# Reworking a minibinder against a NUDIX domain-containing protein

The binder covers a mostly helical surface near the C-terminus of its target, a NUDIX domain-containing protein. This surface mixes nonpolar, small polar and acidic side chains, with loops along its edge.

Target sequence: MAGSRETDGNKEQAADGARSEVRAAGGVISRGAGTDLELVIVHRPRYDDWTFPKGKAESGETDEQTAHREVLEETGFDCELGEELPSVTYRDHKNRSKIVRYWEMTIRSGVFEANDEVDILEWVSAAEAGERLTYDHDVDVLSAFLTLVSER

Starting minibinder, 74 residues: MFSFLKGLSEKEKKRFARRLFKAAYQKSREEYAKTGDREEARKLFKELIRIFAAFLKENGLEEFADKIIKIFLQ

Predicted structure:
């Protein structure tokens, strides 16, 4: 298997779409509160990057279903979705627009095992997350999540 | 200047907070890019968060500042 839809760089389904927009969804998985607050970040060996778990929508899915399924596939975690976070838009390597929707997530069950998409999963503090995430658009999502948690 | 924070809607407060968090992360990432030292970049980030929390307290947003302190500084 060549890899996940998100990590392959192959966007055939999205590239052939009427709008050429790639739709994806994922989550910010957290645990704890206050000083014990931790978030999940994942390493993708194909890109050698650190990001939030996410993946491309499949035909007939809502974006919530995509987020739940892709997070389960990549992390092994069956998560409950909380509030939606701001989406991000960027261009993929074929210059196609990609929009990724994100939700807060908490784990109901599961265990991580390394796979073709994700070889390392880490729980990190809020401060460490911003240092470790590879992409500025992921820092935007992180900042929105922290705003939401800080107001509760 | 910053007394305008007391008059902000909840939505406006969220946008302001997002910008300040983003700015702190951006400064930390710039510091890491210059020095290669993650521990120093983390120290800078936490210092900026302390400044952010102090600013919020001075502007009547004490509960919000306390939550930020709990997340990052304790």
């Amino acid at each position: 298997m060549a890899g996940s839809r998100e990590t392959d760089g192959n966007k055939e389904q999205a590239a052939d779409g009427a709008r050429s927009e790639v739709r994806a969804a994922g989550g910010v998985i957290s645990r704890g509160a206050g000083t014990d607050l931790e978030l999940v970040i994942v390493h993708r060996p194909r890109y050698d990057d650190w990001t939030f778990p996410k993946g491309k929508a499949e035909s007939g899915e809502t974006d919530e279903q995509t987020a739940h399924r892709e997070v389960l596939e990549e992390t092994g975690f069956d998560c409950e979705l909380g509030e939606e976070l701001p989406s991000v838009t960027y261009r993929d390597h074929k210059n196609r627009s990609k929009i990724v929707r994100y939700w807060e997530m908490t784990i109901r069950s599961g265990v991580f095992e390394a796979n073709d998409e994700v070889d390392i999963l880490e729980w990190v503090s809020a401060a460490e997350a911003g240092e470790r995430l590879t992409y500025d658009h992921d820092v935007d999502v992180l900042s929105a999540f922290l705003t939401l948690v800080s107001e509760r | 200047m910053f007394s305008f924070l007391k008059g902000l809607s909840e939505k406006e407060k969220k946008r302001f907070a997002r910008r300040l968090f983003k700015a702190a992360y951006q400064k930390s990432r710039e510091e890491y890019a210059k020095t290669g030292d993650r521990e120093e970049a983390r120290k800078l980030f936490k210092e900026l968060i302390r400044i952010f929390a102090a600013f919020l307290k001075e502007n009547g947003l004490e509960e919000f500042a306390d939550k930020i302190i709990k997340i990052f500084l304790q």

Every structure and binding verdict here comes from a computed model of the interface, not from measurement. Each variant is made from the best design so far and compared with it, and its changes carry forward only if it does better.

## 1. M1V

The M1V variant is a better binder than the starting design: agree or disagree?

Agree, it is predicted to bind better, and V1 is kept. Neither methionine nor valine makes lasting target contact from this loop position. Elsewhere, binder R38 gains a salt bridge to target E131, while binder R42 stops touching that glutamate. No direct contact explains the gain.

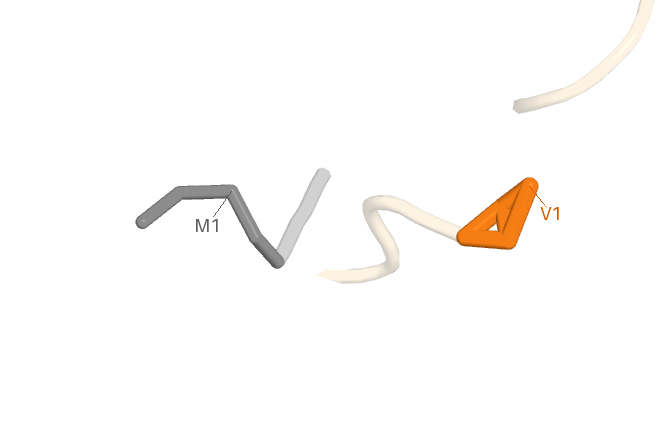
M1V, with the old binder laid onto the new pose and no target residue near enough to draw; close-ups show old side chains gray, new ones orange and target residues blue. Here and below, any dashes link polar atoms that lie close in one sampled model; the text counts only contacts that most of the models share.

## 2. F72Y

Would switching to the F72Y variant improve binding?

No, it is a large predicted setback. F72, in binder helix 3, rests against target A126 and L146, and with tyrosine the binder cannot be placed reliably. The added hydroxyl probably suits this nonpolar spot poorly.

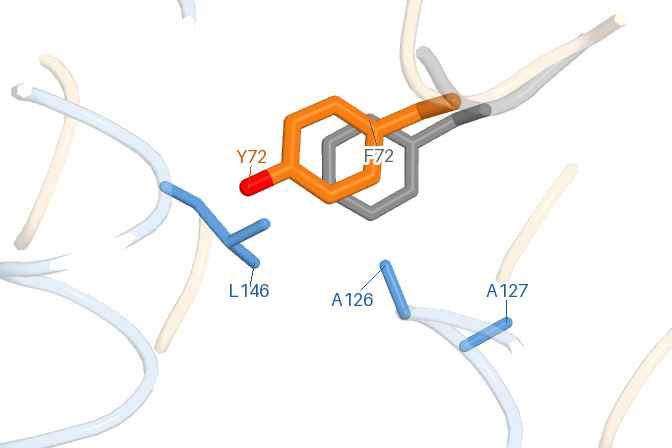
F72Y laid onto the earlier design's pose, with target A126, A127 and L146.

## 3. K70A

Does K70A make this a better or a worse binder?

A far better one in the prediction, so A70 is kept. This helix 3 position retains its backbone-to-backbone hydrogen bond with target T35 and now touches target G34, as does binder I71. Hydrogen bonds also appear from the backbone of binder R18 to target T147, and from binder R38 to the backbone of target E131. A small, helix-favoring side chain may let the target loop settle closer.

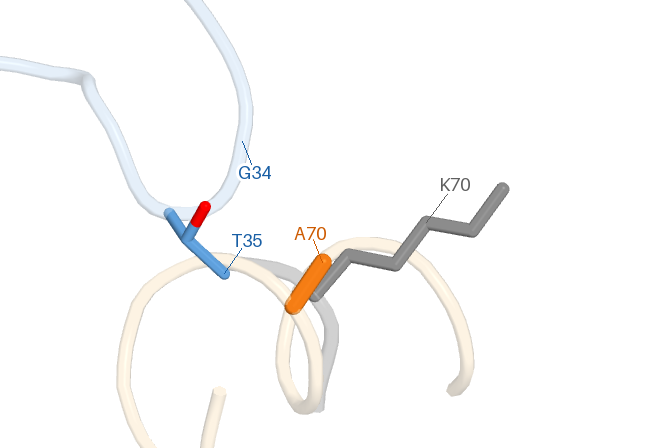
K70A beside target G34 and T35.

## 4. A23E

Where does A23E belong: stronger binder, weaker binder or no change?

It is predicted to be much weaker. Neither residue at this helix 1 position holds a target contact, and the only difference is that binder R42 comes to rest on target E131. The contacts leave the loss unexplained.

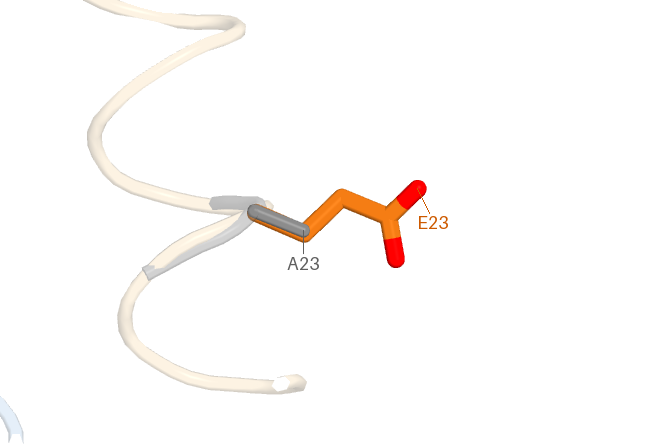
A23E, with no target residue near enough to draw.

## 5. R42H

What happens to binding in the R42H variant?

It is expected to fall sharply. In helix 2, R42 forms a salt bridge with target E131. Histidine touches target A127, E128 and E131 and hydrogen-bonds to the last, but being mostly neutral it may replace the charge pair poorly. Binder I71 also loses target G34 and L37.

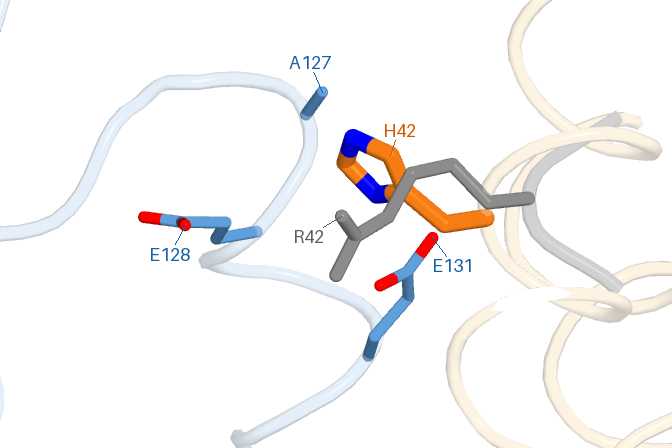
R42H beside target A127, E128 and E131.

## 6. Q74E

The Q74E variant beats the best design so far: agree or disagree?

Disagree; its modelled binding is far worse. The binder's terminal loop residue still touches target T35, but binder I71 loses target L37. Extra negative charge may unsettle this edge, though the contacts show no clear cause.

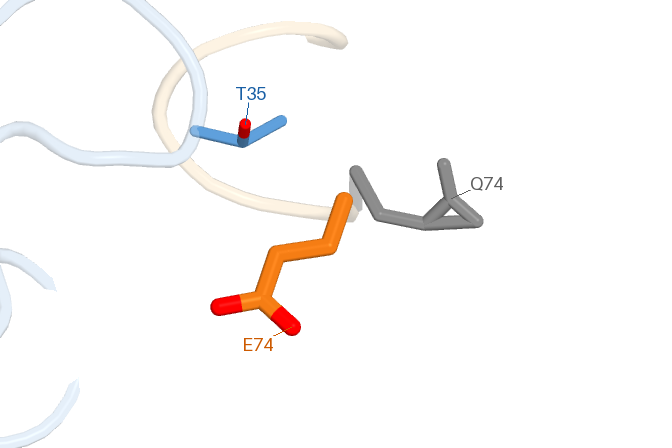
Q74E beside target T35.

## 7. A17D

Would adopting A17D give a better binder?

No, the prediction is a severe setback. A17, in helix 1, only grazes target T147. Aspartate puts a negative charge near target E151, and binder K14 loses its salt bridge to that residue. Repulsion between the acids is a likely cause.

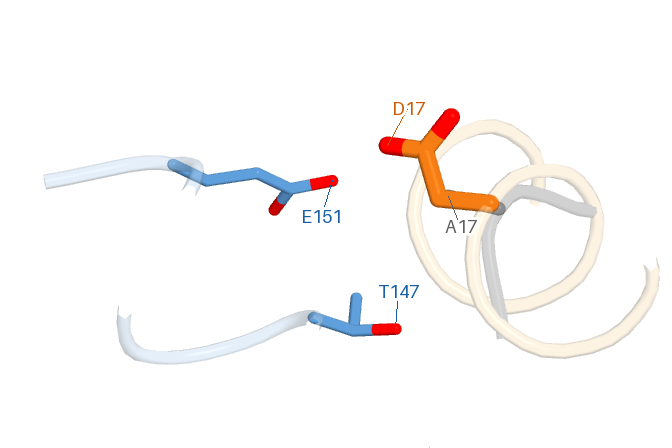
A17D beside target T147 and E151.

## 8. I71L

Is the binder better or worse with I71L?

Far worse, by prediction. From helix 3, isoleucine fits against target G34, L37 and V149, whereas leucine meets target S150 instead. Binder F64 loses S150, and binder K67 loses its hydrogen bond to the backbone of target R152. The two side chains are isomers, so branching appears to matter here.

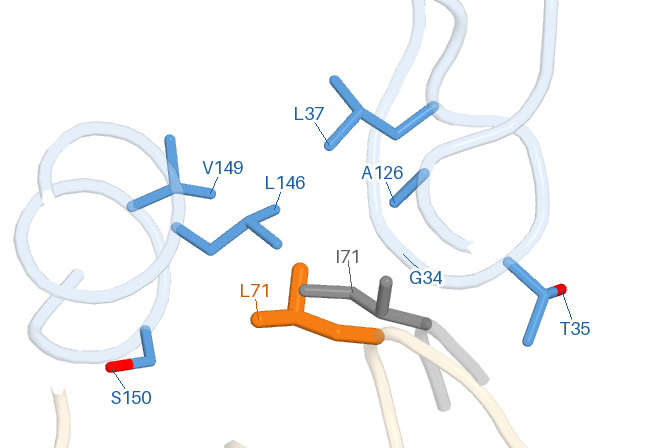
I71L among target residues including G34, L37, V149 and S150.

## 9. R38E

Does R38E count as stronger, weaker or unchanged?

Its computed binding is much weaker. R38, in helix 2, lies against target E131 and hydrogen-bonds to its backbone. With glutamate, no dependable bound arrangement emerges, plausibly because one acid would face another.

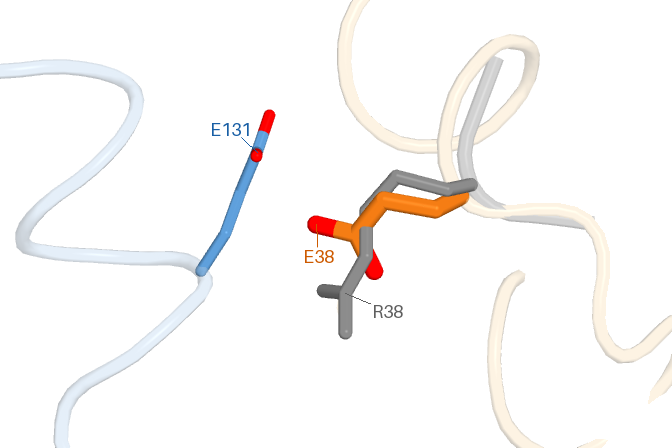
R38E laid onto the earlier design's pose, with target E131.

## 10. Y25I and R38A

What happens to binding when Y25I and R38A come together?

It is predicted to drop steeply. In helix 1, I25 keeps target G130, V139 and L142, but lacks tyrosine's contact with L146 and its hydrogen bond to the A126 backbone. Binder A38 merely brushes target E131, without arginine's hydrogen bond. Binder K14 and I71 also lose target T147 and L37, respectively. Both changes thin the interface, and neither can be blamed alone.

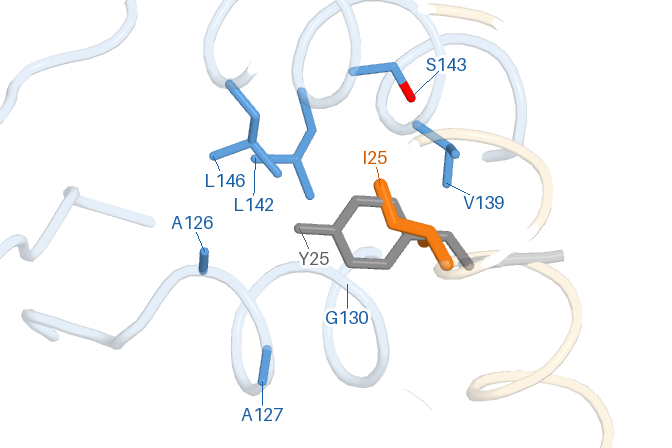
Y25I among target residues including A126, G130, V139, L142 and L146.

## 11. R18A and K67M

Pairing R18A with K67M makes a better binder: agree or disagree?

Disagree; it is predicted to bind far worse. Before the changes, R18 in helix 1 lies against target S143 and A144, while K67 in helix 3 touches target S150 and R152 and hydrogen-bonds to the R152 backbone. Afterwards the binder's placement is uncertain, and either change could be responsible.

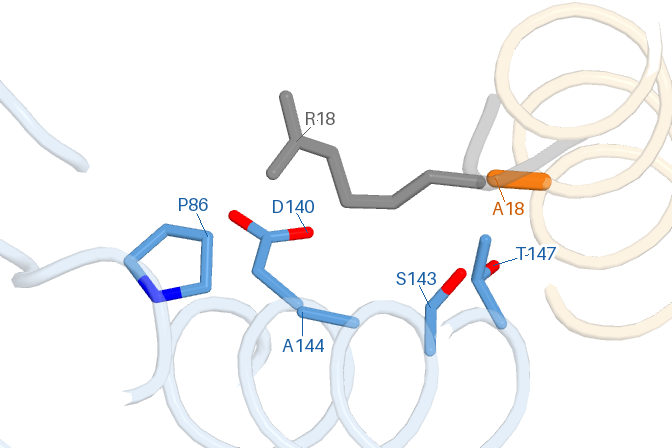
R18A among target P86, D140, S143, A144 and T147.

## 12. F21W and K22R

Would taking on F21W and K22R improve the design?

No, it is a major computed setback, with no trustworthy pose. In helix 1, F21 normally covers target L146 and T147, and K22 forms a salt bridge with target D140. The bulkier replacements may fit poorly, but this variant cannot separate their effects.

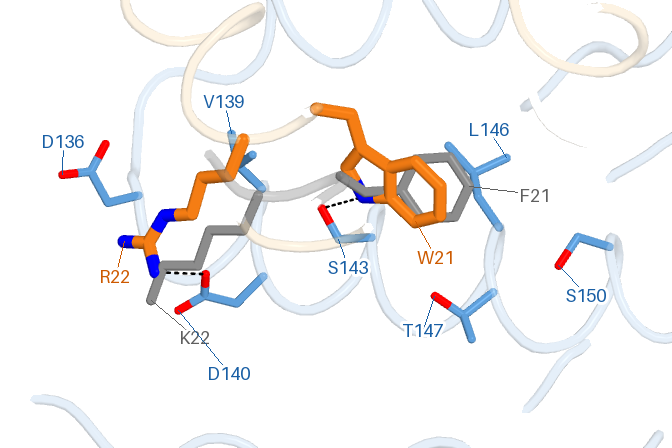
F21W and K22R among target residues including D140, S143, L146 and T147.

## 13. A70G

Does A70G leave the binder better or worse?

Much worse, the prediction says, and no convincing complex forms. Alanine touches target G34 while its backbone hydrogen-bonds to that of target T35. Glycine removes the methyl group and may loosen helix 3. Taken with K70A, this suggests that smallness alone is not enough.

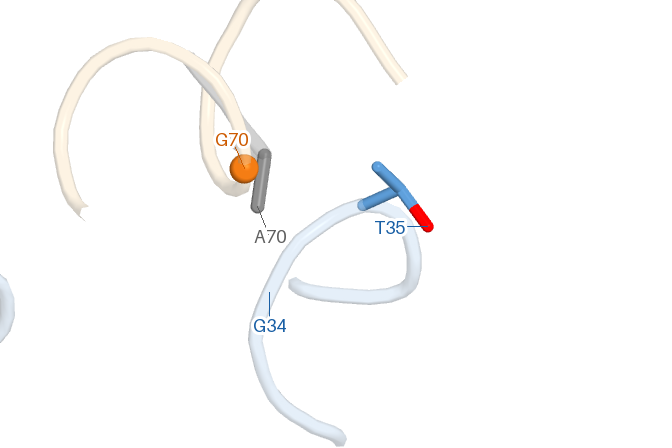
A70G beside target G34 and T35.

## 14. R42K

Which bin fits R42K: stronger, weaker or no change?

Far weaker, as modelled. Lysine keeps the positive charge and touches target E131, but the salt bridge is gone. Since histidine also loses it, arginine's reach and forked guanidinium group seem to matter.

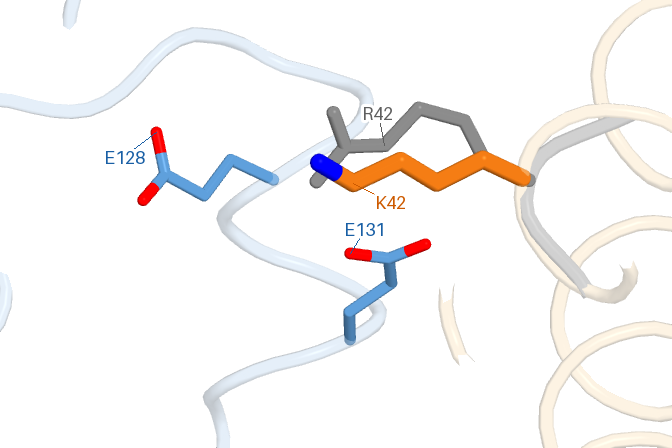
R42K beside target E128 and E131.

## 15. R18Y and K67T

How does binding respond to R18Y with K67T?

It is expected to go down greatly, and the binder sits differently. Y18 leaves target A144 and T147 for A126, A127, G130, V139, L142 and L146, largely the patch that binder Y25 held, and hydrogen-bonds to target S143. T67 touches target L146 and S150 but loses R152. The new ring may compete for the nonpolar patch, though neither change is tested alone.

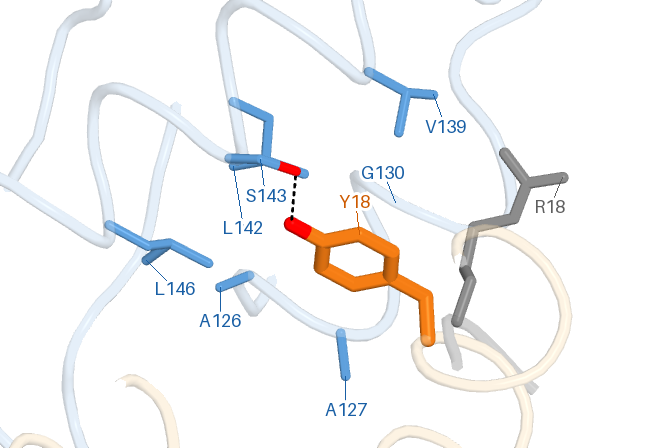
R18Y, with the old binder laid onto the new pose, among target residues including G130, V139, L142, S143 and L146.

## 16. K22R

K22R by itself improves on the best design so far: agree or disagree?

Disagree; predicted binding is far worse. Arginine preserves the salt bridge to target D140, yet the hydrogen bond from this position's backbone to target S143 disappears, and binder I71 loses target G34 and L37. The larger charged group may shift how the binder is seated.

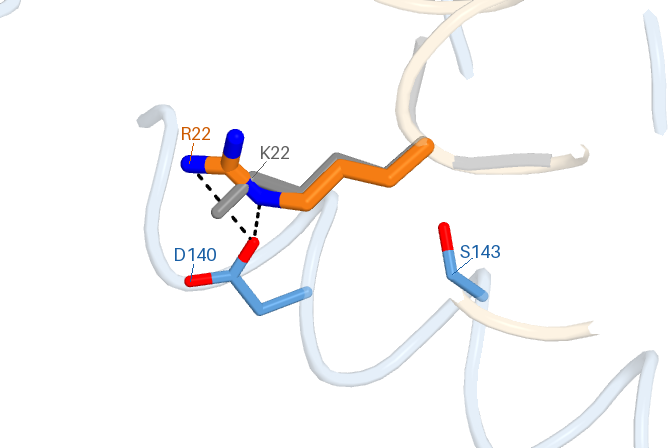
K22R beside target D140 and S143.

## 17. A17E and I71H

Would moving to A17E with I71H be an improvement?

No, it is a large predicted setback, leaving the pose unresolved. E17 could repel target E151, as D17 appears to, while H71 brings a polar ring to where isoleucine meets target G34, L37 and V149. Either or both may do the damage.

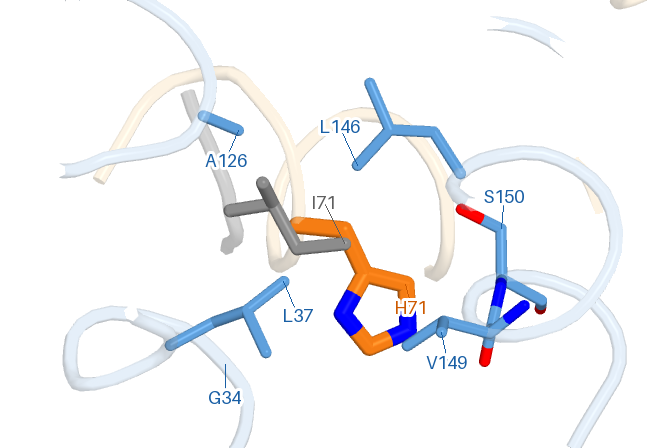
I71H laid onto the earlier design's pose, among target residues including G34, L37 and V149.

## 18. R18Q and Y25F

Do R18Q and Y25F together make a better or a worse binder?

A better one by prediction, and both are kept. Q18 preserves arginine's contacts with target S143 and A144 and the backbone's hydrogen bond to target T147. F25 gives up the hydrogen bond to target A126 but still covers G130, V139, L142 and, unlike isoleucine, L146. The ring thus seems more important than the hydroxyl.

Binder R42 now leans on target E131, binder R38 loses its hydrogen bond there, and binder F45 leaves target A127. Neither change can take sole credit.

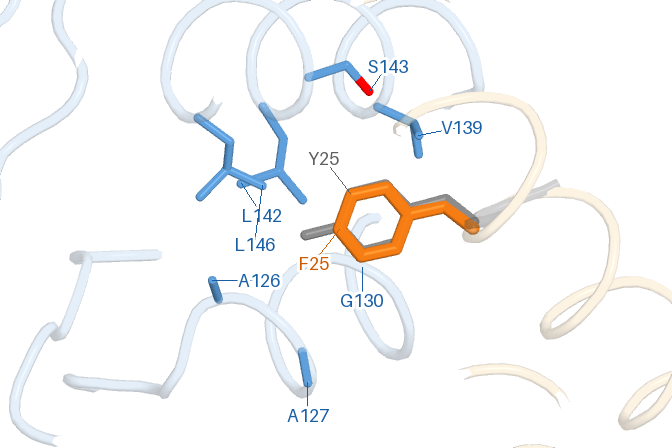
Y25F among target residues including A126, G130, V139, L142 and L146.

## 19. K14F

Should K14F be classed as stronger, weaker or unchanged?

Stronger in the prediction, and F14 is kept. In helix 1, lysine touches target T147 and E151; phenylalanine keeps these and adds P86, A144 and L148, probably burying more nonpolar surface. Binder Q18 gains a hydrogen bond to the backbone of target D140, and binder K22 replaces binder R29 in a salt bridge with target D136.

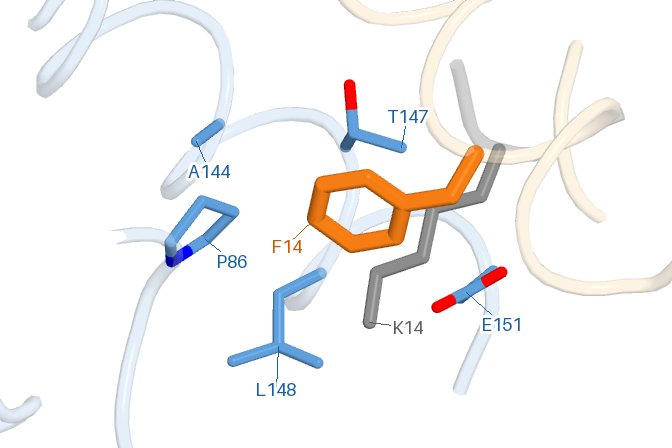
K14F among target P86, A144, T147, L148 and E151.

## The resulting design

The best design overall carries M1V, K14F, R18Q, Y25F and K70A. It is predicted to bind far better than the start, with a confidently modelled interface.

Final sequence: VFSFLKGLSEKEKFRFAQRLFKAAFQKSREEYAKTGDREEARKLFKELIRIFAAFLKENGLEEFADKIIAIFLQ

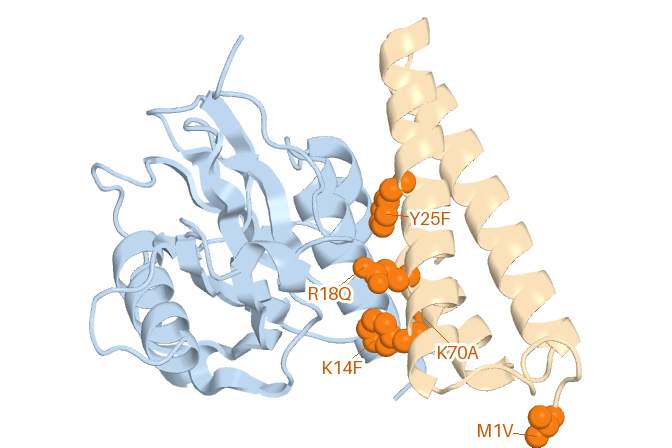
The whole final complex, with the target pale blue, the binder pale orange and the side chains that differ from the start as orange spheres.

## What this target wants

The predictions favor a core of binder phenylalanines: F14 by target P86 and L148, F21 on L146 and T147, F25 over G130, V139, L142 and L146, and F72 by A126 and L146. At the target loop from G34 to L37, they favor a close fit from the binder's small A70 and beta-branched I71.

Around that core, they favor particular polar side chains on the binder: arginines at 38 and 42 facing target E131, lysine at 22 facing target D136 and D140, and glutamine or arginine at 18 along target S143 and A144. Binder R29 and K67 hydrogen-bond to the target backbone, though neither is tested alone.

The predictions disfavor acids at binder positions 17, 23, 38 and 74, tyrosine at 72 and glycine at 70. Even the conservative changes I71L, R42K and K22R fare badly, so matching charge or greasiness appears insufficient unless the shape fits too.